The target is 6-carboxy-5,6,7,8-tetrahydropterin synthase, a bacterial enzyme. The site is a mostly helical surface with some adjoining loop, where aliphatic and aromatic side chains lie among charged ones.

Target sequence: MFAKDLHKTKLGDVRYTITQSFTFDASHNLRPEDFAYLKEPGSKIFDDLFKCFSNHGHTYKLDIAWEGFPTDEKPMIYPFGFLKKFAKELVACCDHRNLNEVFPWPTTLENLANWFFKRLLIYESEKIRLKSVELREGENNRVKVEKI

The starting design is a minibinder of 74 residues: MTRLELLKEVGEKFKNTPGVPAPYFESPYENLEEFLKSQGFTEEEIAAAQKIVKGMKTIDAQYDFTLELKQRLQ

Predicted structure:
């Protein structure tokens, strides 16, 4: 039995976030010339990147957060199937690929996350707003891009 | 300016956008068509927009074109 006024409270008192998760496997390398700015006297930061300059792989996890607002008359913010469809084509560009062959820019986690964020903006509407994209490589490193 | 002039201007702005080589993505085309219909574009004007998008060499160009139109027309 569902309460007639489930969402009757002040709608501004809560926020609803829909999160969808995707995984993909890809290889890449960073190019030393793109990180020359890290070469500083007495610093080992650039030298510590040397493993990243060889081709290597990650399992990536992409989390996309959308914001919207249900009502008693419209109890679903947006159909999950369509939200999934928005991202699946973009994920397919990366999955089982060498990202250096896919993208013309340095394949840092920041740049990849930003690319997903920018591409998903076309799907914003009066019903849903893109809140954030979080991209994780492996288990320990993640970058979150979110709208201010 | 006319709608056709707007489409051509935005198309020229993004036609050489570097990025992922364009495969056949259905979602951006459907999103663009639905939006332009909501703005009162005729079938001929929508077909012109779709022709521009299908001629773009990267999906990045296709997405940037769509986003720019949404920003300009709202």
């Amino acid at each position: 039995m569902f309460a007639k006024d489930l969402h009757k409270t002040k709608l501004g008192d809560v926020r609803y976030t829909i999160t969808q998760s995707f995984t993909f496997d890809a290889s890449h390398n960073l190019r030393p010339e793109d990180f020359a700015y890290l070469k500083e006297p007495g610093s080992k930061i650039f030298d510590d990147l040397f493993k990243c300059f060889s081709n290597h792989g990650h399992t990536y996890k992409l989390d996309i957060a959308w914001e919207g607002f249900p009502t008693d008359e419209k109890p679903m913010i947006y159909p999950f199937g369509f939200l999934k469809k928005f991202a699946k084509e973009l994920v397919a560009c990366c999955d089982h690929r060498n990202l250096n062959e896919v993208f013309p820019w340095p394949t840092t986690l920041e740049n990849l996350a930003n690319w997903f964020f920018k591409r998903l903006l076309i799907y914003e509407s009066e019903k849903i707003r893109l809140k954030s994209v979080e991209l994780r490589e492996g288990e320990n490193n993640r970058v979150k891009v979110e709208k201010i | 300016m006319t709608r056709l002039e707007l489409l051509k201007e935005v198309g020229e702005k993004f036609k050489n956008t570097p990025g992922v080589p364009a495969p056949y993505f259905e979602s951006p085309y459907e999103n663009l068509e639905e939006f332009l219909k909501s703005q009162g574009f005729t079938e001929e004007e929508i077909a012109a927009a779709q022709k521009i998008v299908k001629g773009m060499k990267t999906i990045d160009a296709q997405y940037d074109f769509t986003l720019e139109l949404k920003q300009r027309l709202q």

All structures and binding effects here are computed rather than measured, and may be mistaken. Each step makes one or more mutations in the parent sequence, meaning the best design so far, and is compared with it. At the start, the binder meets the target with helix 2, the loop leading into it, and helix 4.

What happens with N31L, in the binder's helix 2?

Result: Predicted binding is about unchanged, and the parent sequence stays. Asn31 rests against the target's Tyr123, and leucine reaches Ile122 as well. Binder Ser27 and Lys70 gain hydrogen bonds to target Glu89 and Glu124, respectively, while binder Thr66 loses touch with Ile122. These changes add up to no clear benefit.

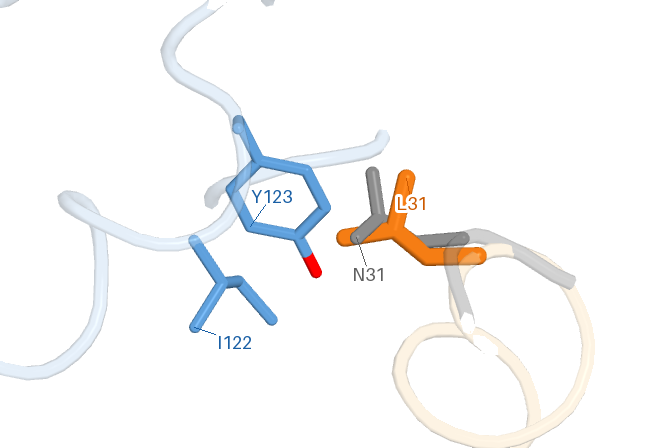
N31L beside Ile122 and Tyr123, with the old side chain gray, the new one orange and the target's residues blue. Only one of the repeated predictions is pictured each time, with dashes for its possible hydrogen bonds; a bond that most other predictions lack is treated as absent in the text.

How does Y63R, in helix 4, affect the complex?

Result: It is predicted to destabilize the complex severely. The binder's Tyr63 lies against target Leu90, Arg119 and Ile122, and with arginine there the binder cannot be placed reliably. A ring probably suits these nonpolar surfaces, whereas arginine would bring a positive charge close to Arg119.

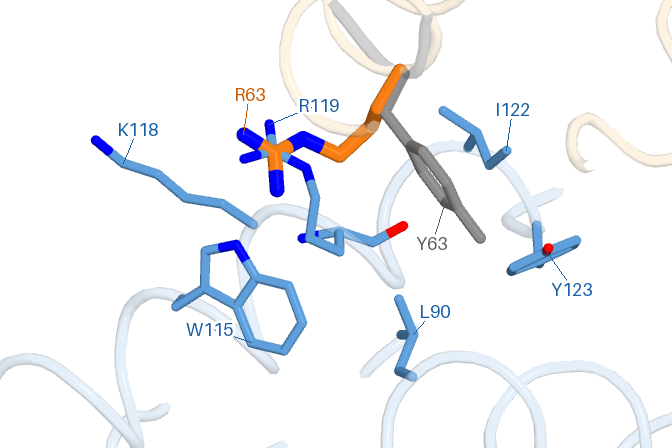
Y63R laid onto the parent's pose, among target Leu90, Trp115, Lys118, Arg119, Ile122 and Tyr123.

What does F25K do in the loop before helix 2?

Result: The variant is a poorer predicted binder. Phe25 covers the target's Glu89, Leu90 and Cys93, while lysine makes no lasting contact. Although Glu89 offers an opposite charge, no salt bridge forms, so the mutation seems to give up aromatic packing for nothing in return.

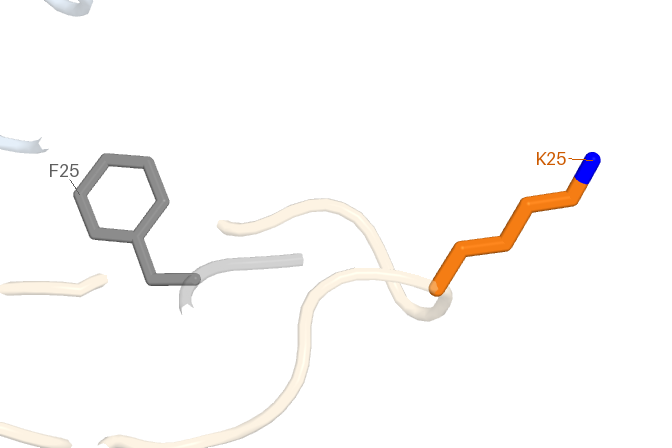
F25K, with the old binder laid onto the new pose and no target residue near enough to draw.

How does the binder fare with V20N, earlier in that loop?

Result: It comes out behind in the prediction. Val20 sits in a hydrophobic patch formed by the target's Cys93, Val102, Phe103 and Trp115. Asparagine keeps the first two and adds a hydrogen bond between its backbone and that of Val102, but loses both aromatic partners. Binder Pro18 and Asp60 gain packing on target Pro104 and Trp115, respectively, which apparently does not make up for a polar group in this patch.

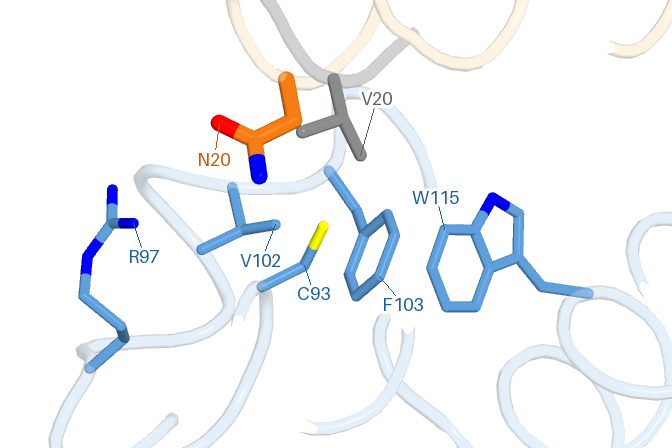
V20N with target Cys93, Arg97, Val102, Phe103 and Trp115.

What follows from F25H+I59Y, which alters both the loop and helix 4?

Result: The pair falls far behind in the prediction. In the parent sequence, Phe25 contacts target Glu89, Leu90 and Cys93, and Ile59 contacts target Trp115; the variant has no dependable bound arrangement. Histidine may be too polar or tyrosine too bulky, but this step cannot separate them.

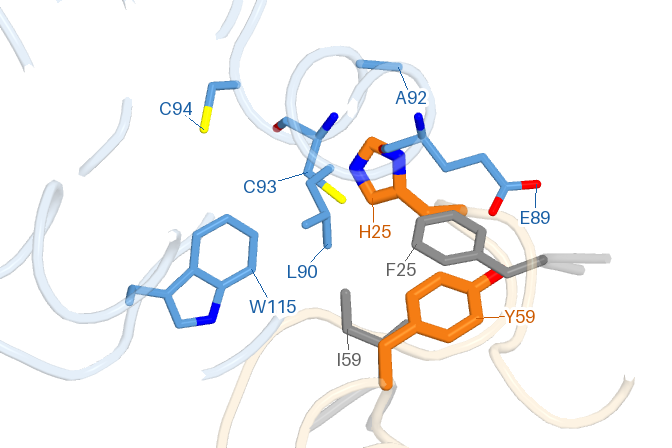
F25H+I59Y laid onto the parent's pose, near target Glu89, Leu90, Cys93 and Trp115.

What is the effect of L67F, farther along helix 4?

Result: The prediction is about level, so the mutation is not kept. Leucine and phenylalanine both lie against the target's Leu121 and Ile122. The position seems to have room for a ring, though this one finds no new partner.

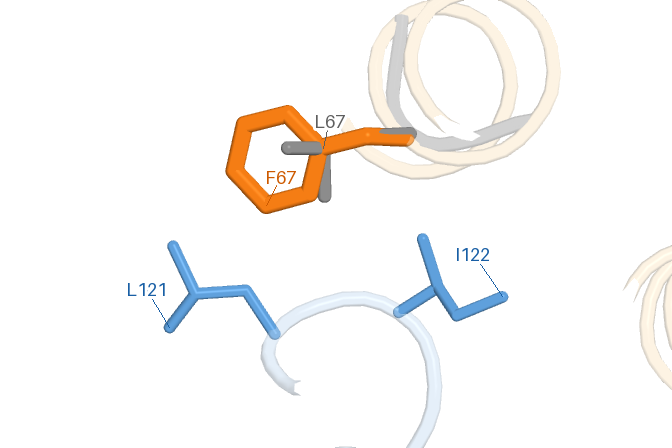
L67F beside target Leu121 and Ile122.

How does N31F, in helix 2, compare with the parent sequence?

Result: It is a poorer predicted binder. Phenylalanine touches target Ile122 in addition to asparagine's partner Tyr123, and binder Ser27 and Lys70 gain the same hydrogen bonds as with N31L. The contacts do not explain the setback, but they show that touching more of the target need not help.

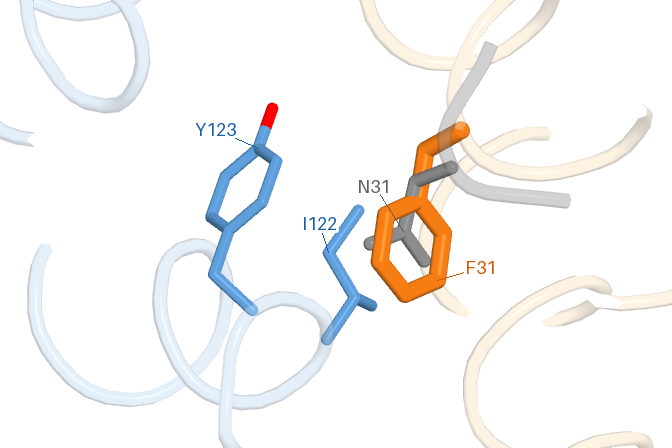
N31F beside target Ile122 and Tyr123.

What happens when helix 4 carries L67D+K70H?

Result: The mutations are predicted to destabilize the complex. Leu67 had covered target Leu121 and Ile122, and Lys70 had donated a hydrogen bond to the backbone of Ile122. The variant's placement is uncertain. A carboxylate is probably ill suited to those hydrophobic side chains, and histidine may lack lysine's reach, but neither effect is isolated.

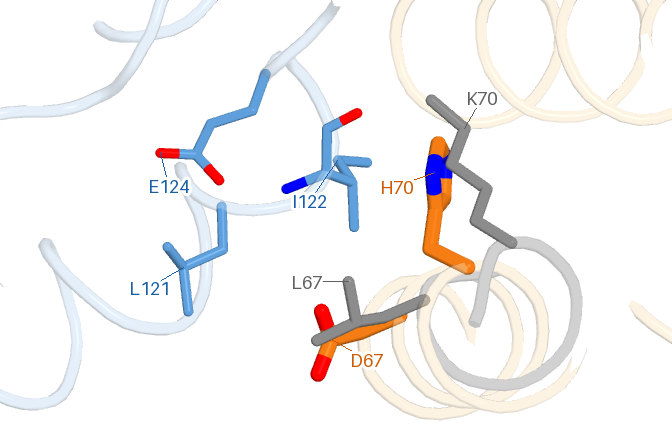
L67D+K70H with target Leu121, Ile122 and Glu124.

What does D60A, also in helix 4, do?

Result: It gives a much poorer predicted binder. Asp60 forms a hydrogen bond with the target's Trp115 and a salt bridge with its Arg119. Alanine's methyl group can do neither, and no trustworthy pose emerges. This suggests that the carboxylate anchors the helix by engaging both residues at once.

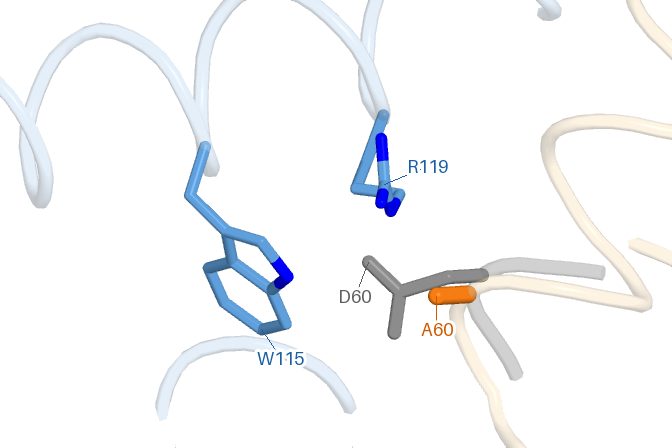
D60A facing target Trp115 and Arg119.

Where does F25Y+E30I, spanning the loop and helix 2, leave the design?

Result: It roughly ties in the prediction, and the parent sequence stays. Tyr25 loses the contacts of Phe25, and position 30 trades a salt bridge with target Lys85 for packing on Ile122. Binder Tyr29 now meets target Lys88 and Glu89, and its backbone bonds to Tyr123, while binder Asn31 and Thr66 lose their contacts. The region seems to settle differently, with gains offsetting losses.

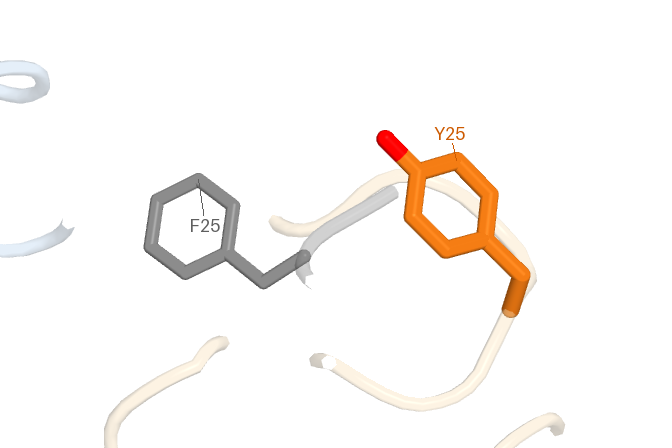
F25Y, with the old binder laid onto the new pose and no target residue within drawing range.

How does the binder respond to P18A+G19N in its loop?

Result: It comes out behind in the prediction. Before and after, position 18 only grazes target Pro104, and position 19 grazes Val102 and Pro104. However, binder Val20 loses target Trp115, even as Ser27 gains a backbone hydrogen bond to target Glu89. Proline and glycine strongly influence backbone shape, so replacing them may shift how the loop presents Val20.

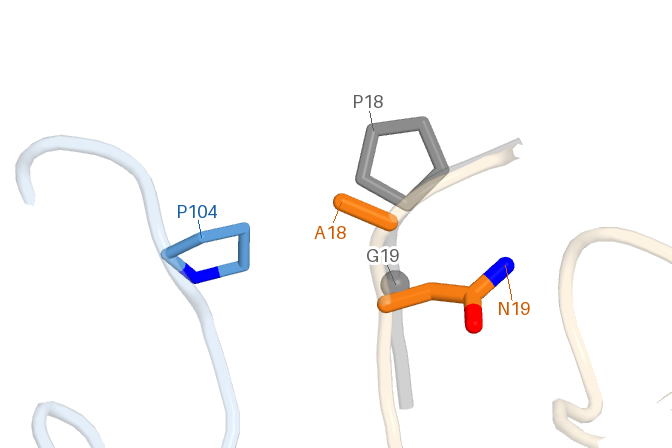
P18A+G19N near target Pro104.

What about G19A on its own?

Result: It is predicted to destabilize the complex greatly. Gly19 merely brushes the target's Val102 and Pro104, yet the alanine variant has no reliable pose. Such light contacts do not explain the loss. Glycine may allow a backbone turn or a close approach that a side chain hinders, which would also fit the previous step.

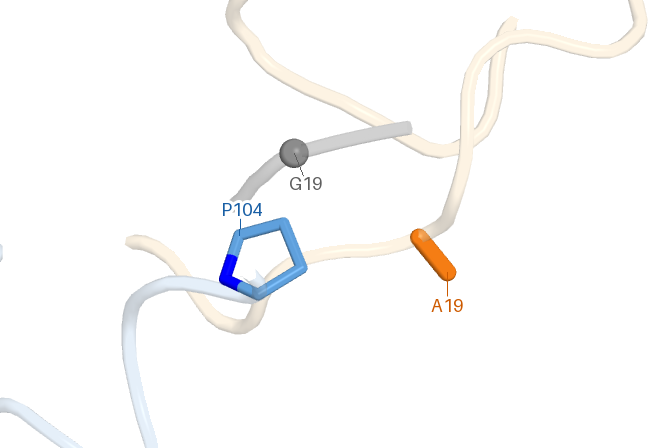
G19A laid onto the parent's pose, next to target Pro104.

What comes of T66I+L67Y in helix 4?

Result: The pair is predicted to stabilize the complex, and this design becomes the parent sequence. Position 66 still contacts target Ile122, and position 67 still contacts Leu121 and Ile122. Binder Ser27 gains hydrogen bonds to target Glu89 and Tyr123, while Phe25 loses target Cys93. A more hydrophobic isoleucine and a broader tyrosine may cover this surface more fully, though neither can be credited alone.

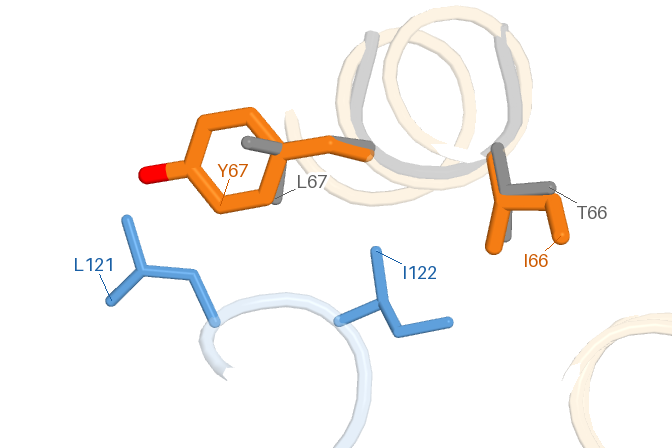
T66I+L67Y beside target Leu121 and Ile122.

How does Y67V change this parent sequence?

Result: It makes a far poorer predicted binder, so Tyr67 stays. Tyrosine spans target Leu121 and Ile122, whereas valine scarcely reaches Ile122. Binder Ser27 loses its hydrogen bond to target Tyr123 and gains contacts with Phe86 and Glu89, and binder Phe25 regains Cys93. Since leucine, phenylalanine and tyrosine all span the patch, valine is probably too short.

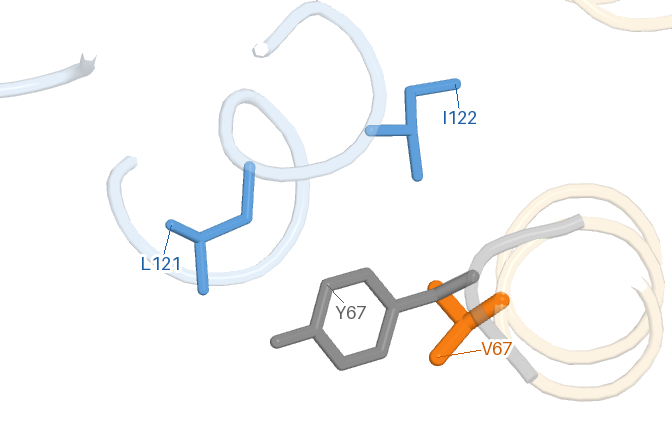
Y67V with target Leu121 and Ile122.

What does the charge reversal E26K do in helix 2?

Result: It comes out ahead in the prediction and is carried forward. In the parent sequence, Glu26 forms a salt bridge with target Lys85, and its backbone bonds to Glu89. Lysine keeps only the backbone bond, so the contacts do not account for the gain. A positive charge may simply be more comfortable near Glu89.

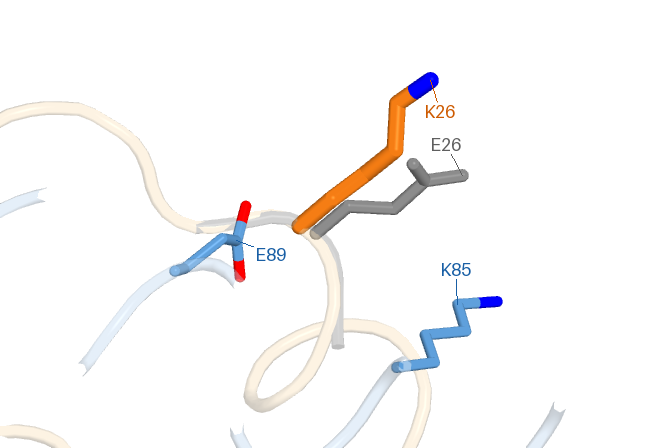
E26K near target Lys85 and Glu89.

How does D60M+I66V, in helix 4, turn out?

Result: It lands far behind in the prediction. Asp60 had bonded to target Trp115 and Arg119, and Ile66 had leaned on Ile122; now the binder has no well-defined placement. Losing the carboxylate is a likely cause, given D60A, although the smaller valine may contribute.

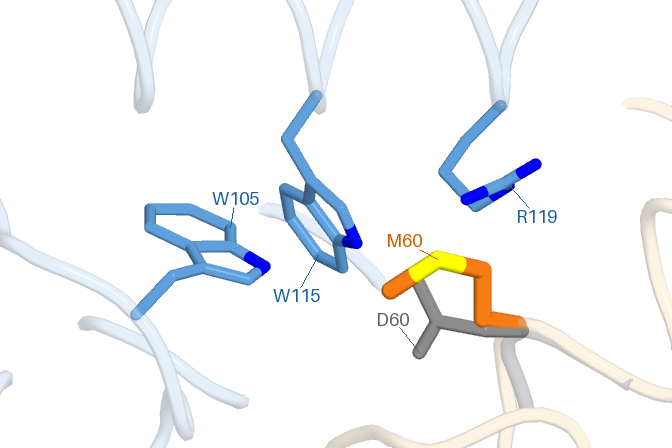
D60M laid onto the parent's pose, with target Trp105, Trp115 and Arg119.

What is the effect of P23M in the binder's loop?

Result: The variant is a better predicted binder and becomes the parent sequence. Neither proline nor methionine keeps a consistent contact with the target, so direct interactions offer no explanation. Releasing proline's backbone constraint might help the loop settle between Val20 and Phe25.

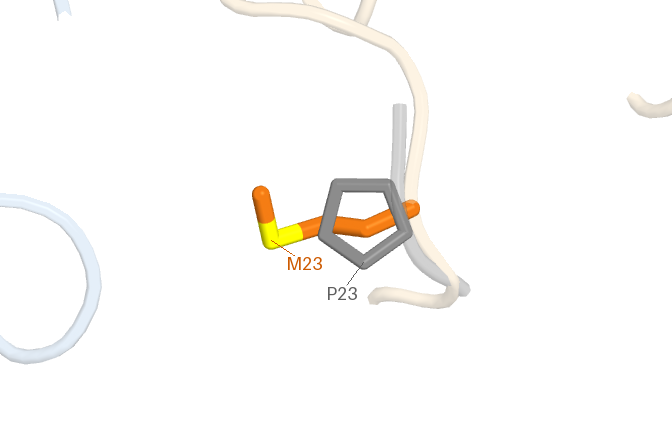
P23M, with no target residue close enough to be shown.

What happens with Y63K in helix 4?

Result: It is predicted to destabilize the complex sharply and is not kept. Tyr63 by now nestles among target Leu90, Arg119, Ile122 and Tyr123, and lysine leaves the binder without a credible pose. As with arginine, a flexible, positive side chain seems a poor substitute for a ring on this largely nonpolar surface beside Arg119.

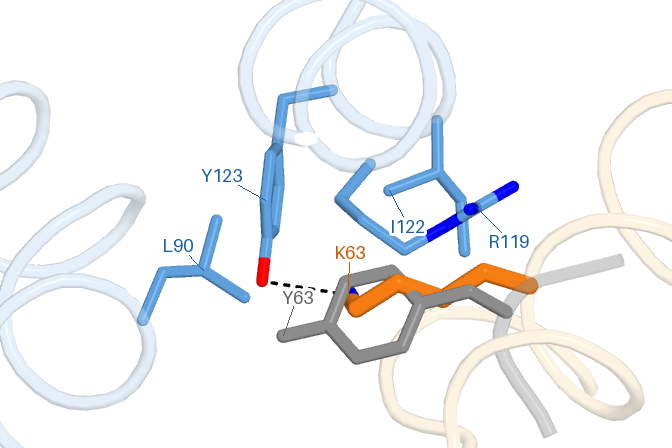
Y63K among target Leu90, Arg119, Ile122 and Tyr123.

The best design overall carries P23M+E26K+T66I+L67Y. It is a far better predicted binder than the starting design, and its interface is modelled with confidence.

Final sequence: MTRLELLKEVGEKFKNTPGVPAMYFKSPYENLEEFLKSQGFTEEEIAAAQKIVKGMKTIDAQYDFIYELKQRLQ

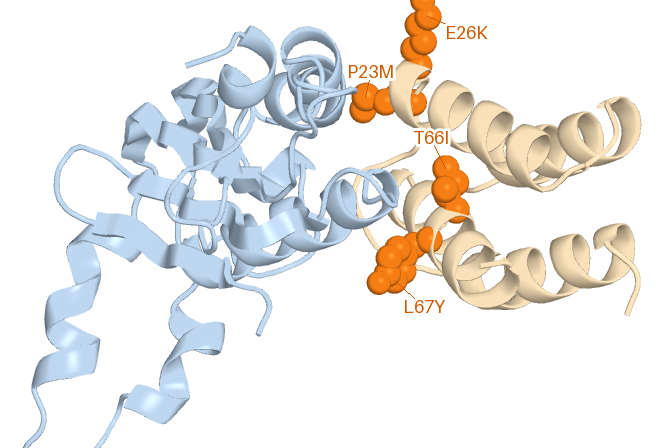
The whole final complex, with the target pale blue, the binder pale orange and side chains that differ from the start as orange spheres.

Against this target, the predictions favor a binder whose helix 4 combines a polar anchor with broad hydrophobic packing. Binder Asp60 supplies a carboxylate for target Trp115 and Arg119, and Tyr63 sets a ring among target Leu90, Arg119, Ile122 and Tyr123. Ile66 and Tyr67 are favored as a pair over the target's Leu121 and Ile122, with position 67 apparently needing at least leucine's reach. Binder Ile59, Asp64 and Lys70 add packing, a salt bridge and a hydrogen bond, respectively, though none is tested alone.

In the binder's loop, the predictions favor glycine at 19, nonpolar Val20 against target Val102, Phe103 and Trp115, methionine over proline at 23, and phenylalanine over lysine at 25. In helix 2 they prefer lysine to glutamate at 26, next to Ser27 and its hydrogen bonds with target Glu89 and Tyr123. They argue most strongly against removing the carboxylate at 60, placing a positive charge at 63, shortening 67 to valine or putting alanine at 19, and less strongly against asparagine at 20 or phenylalanine at 31.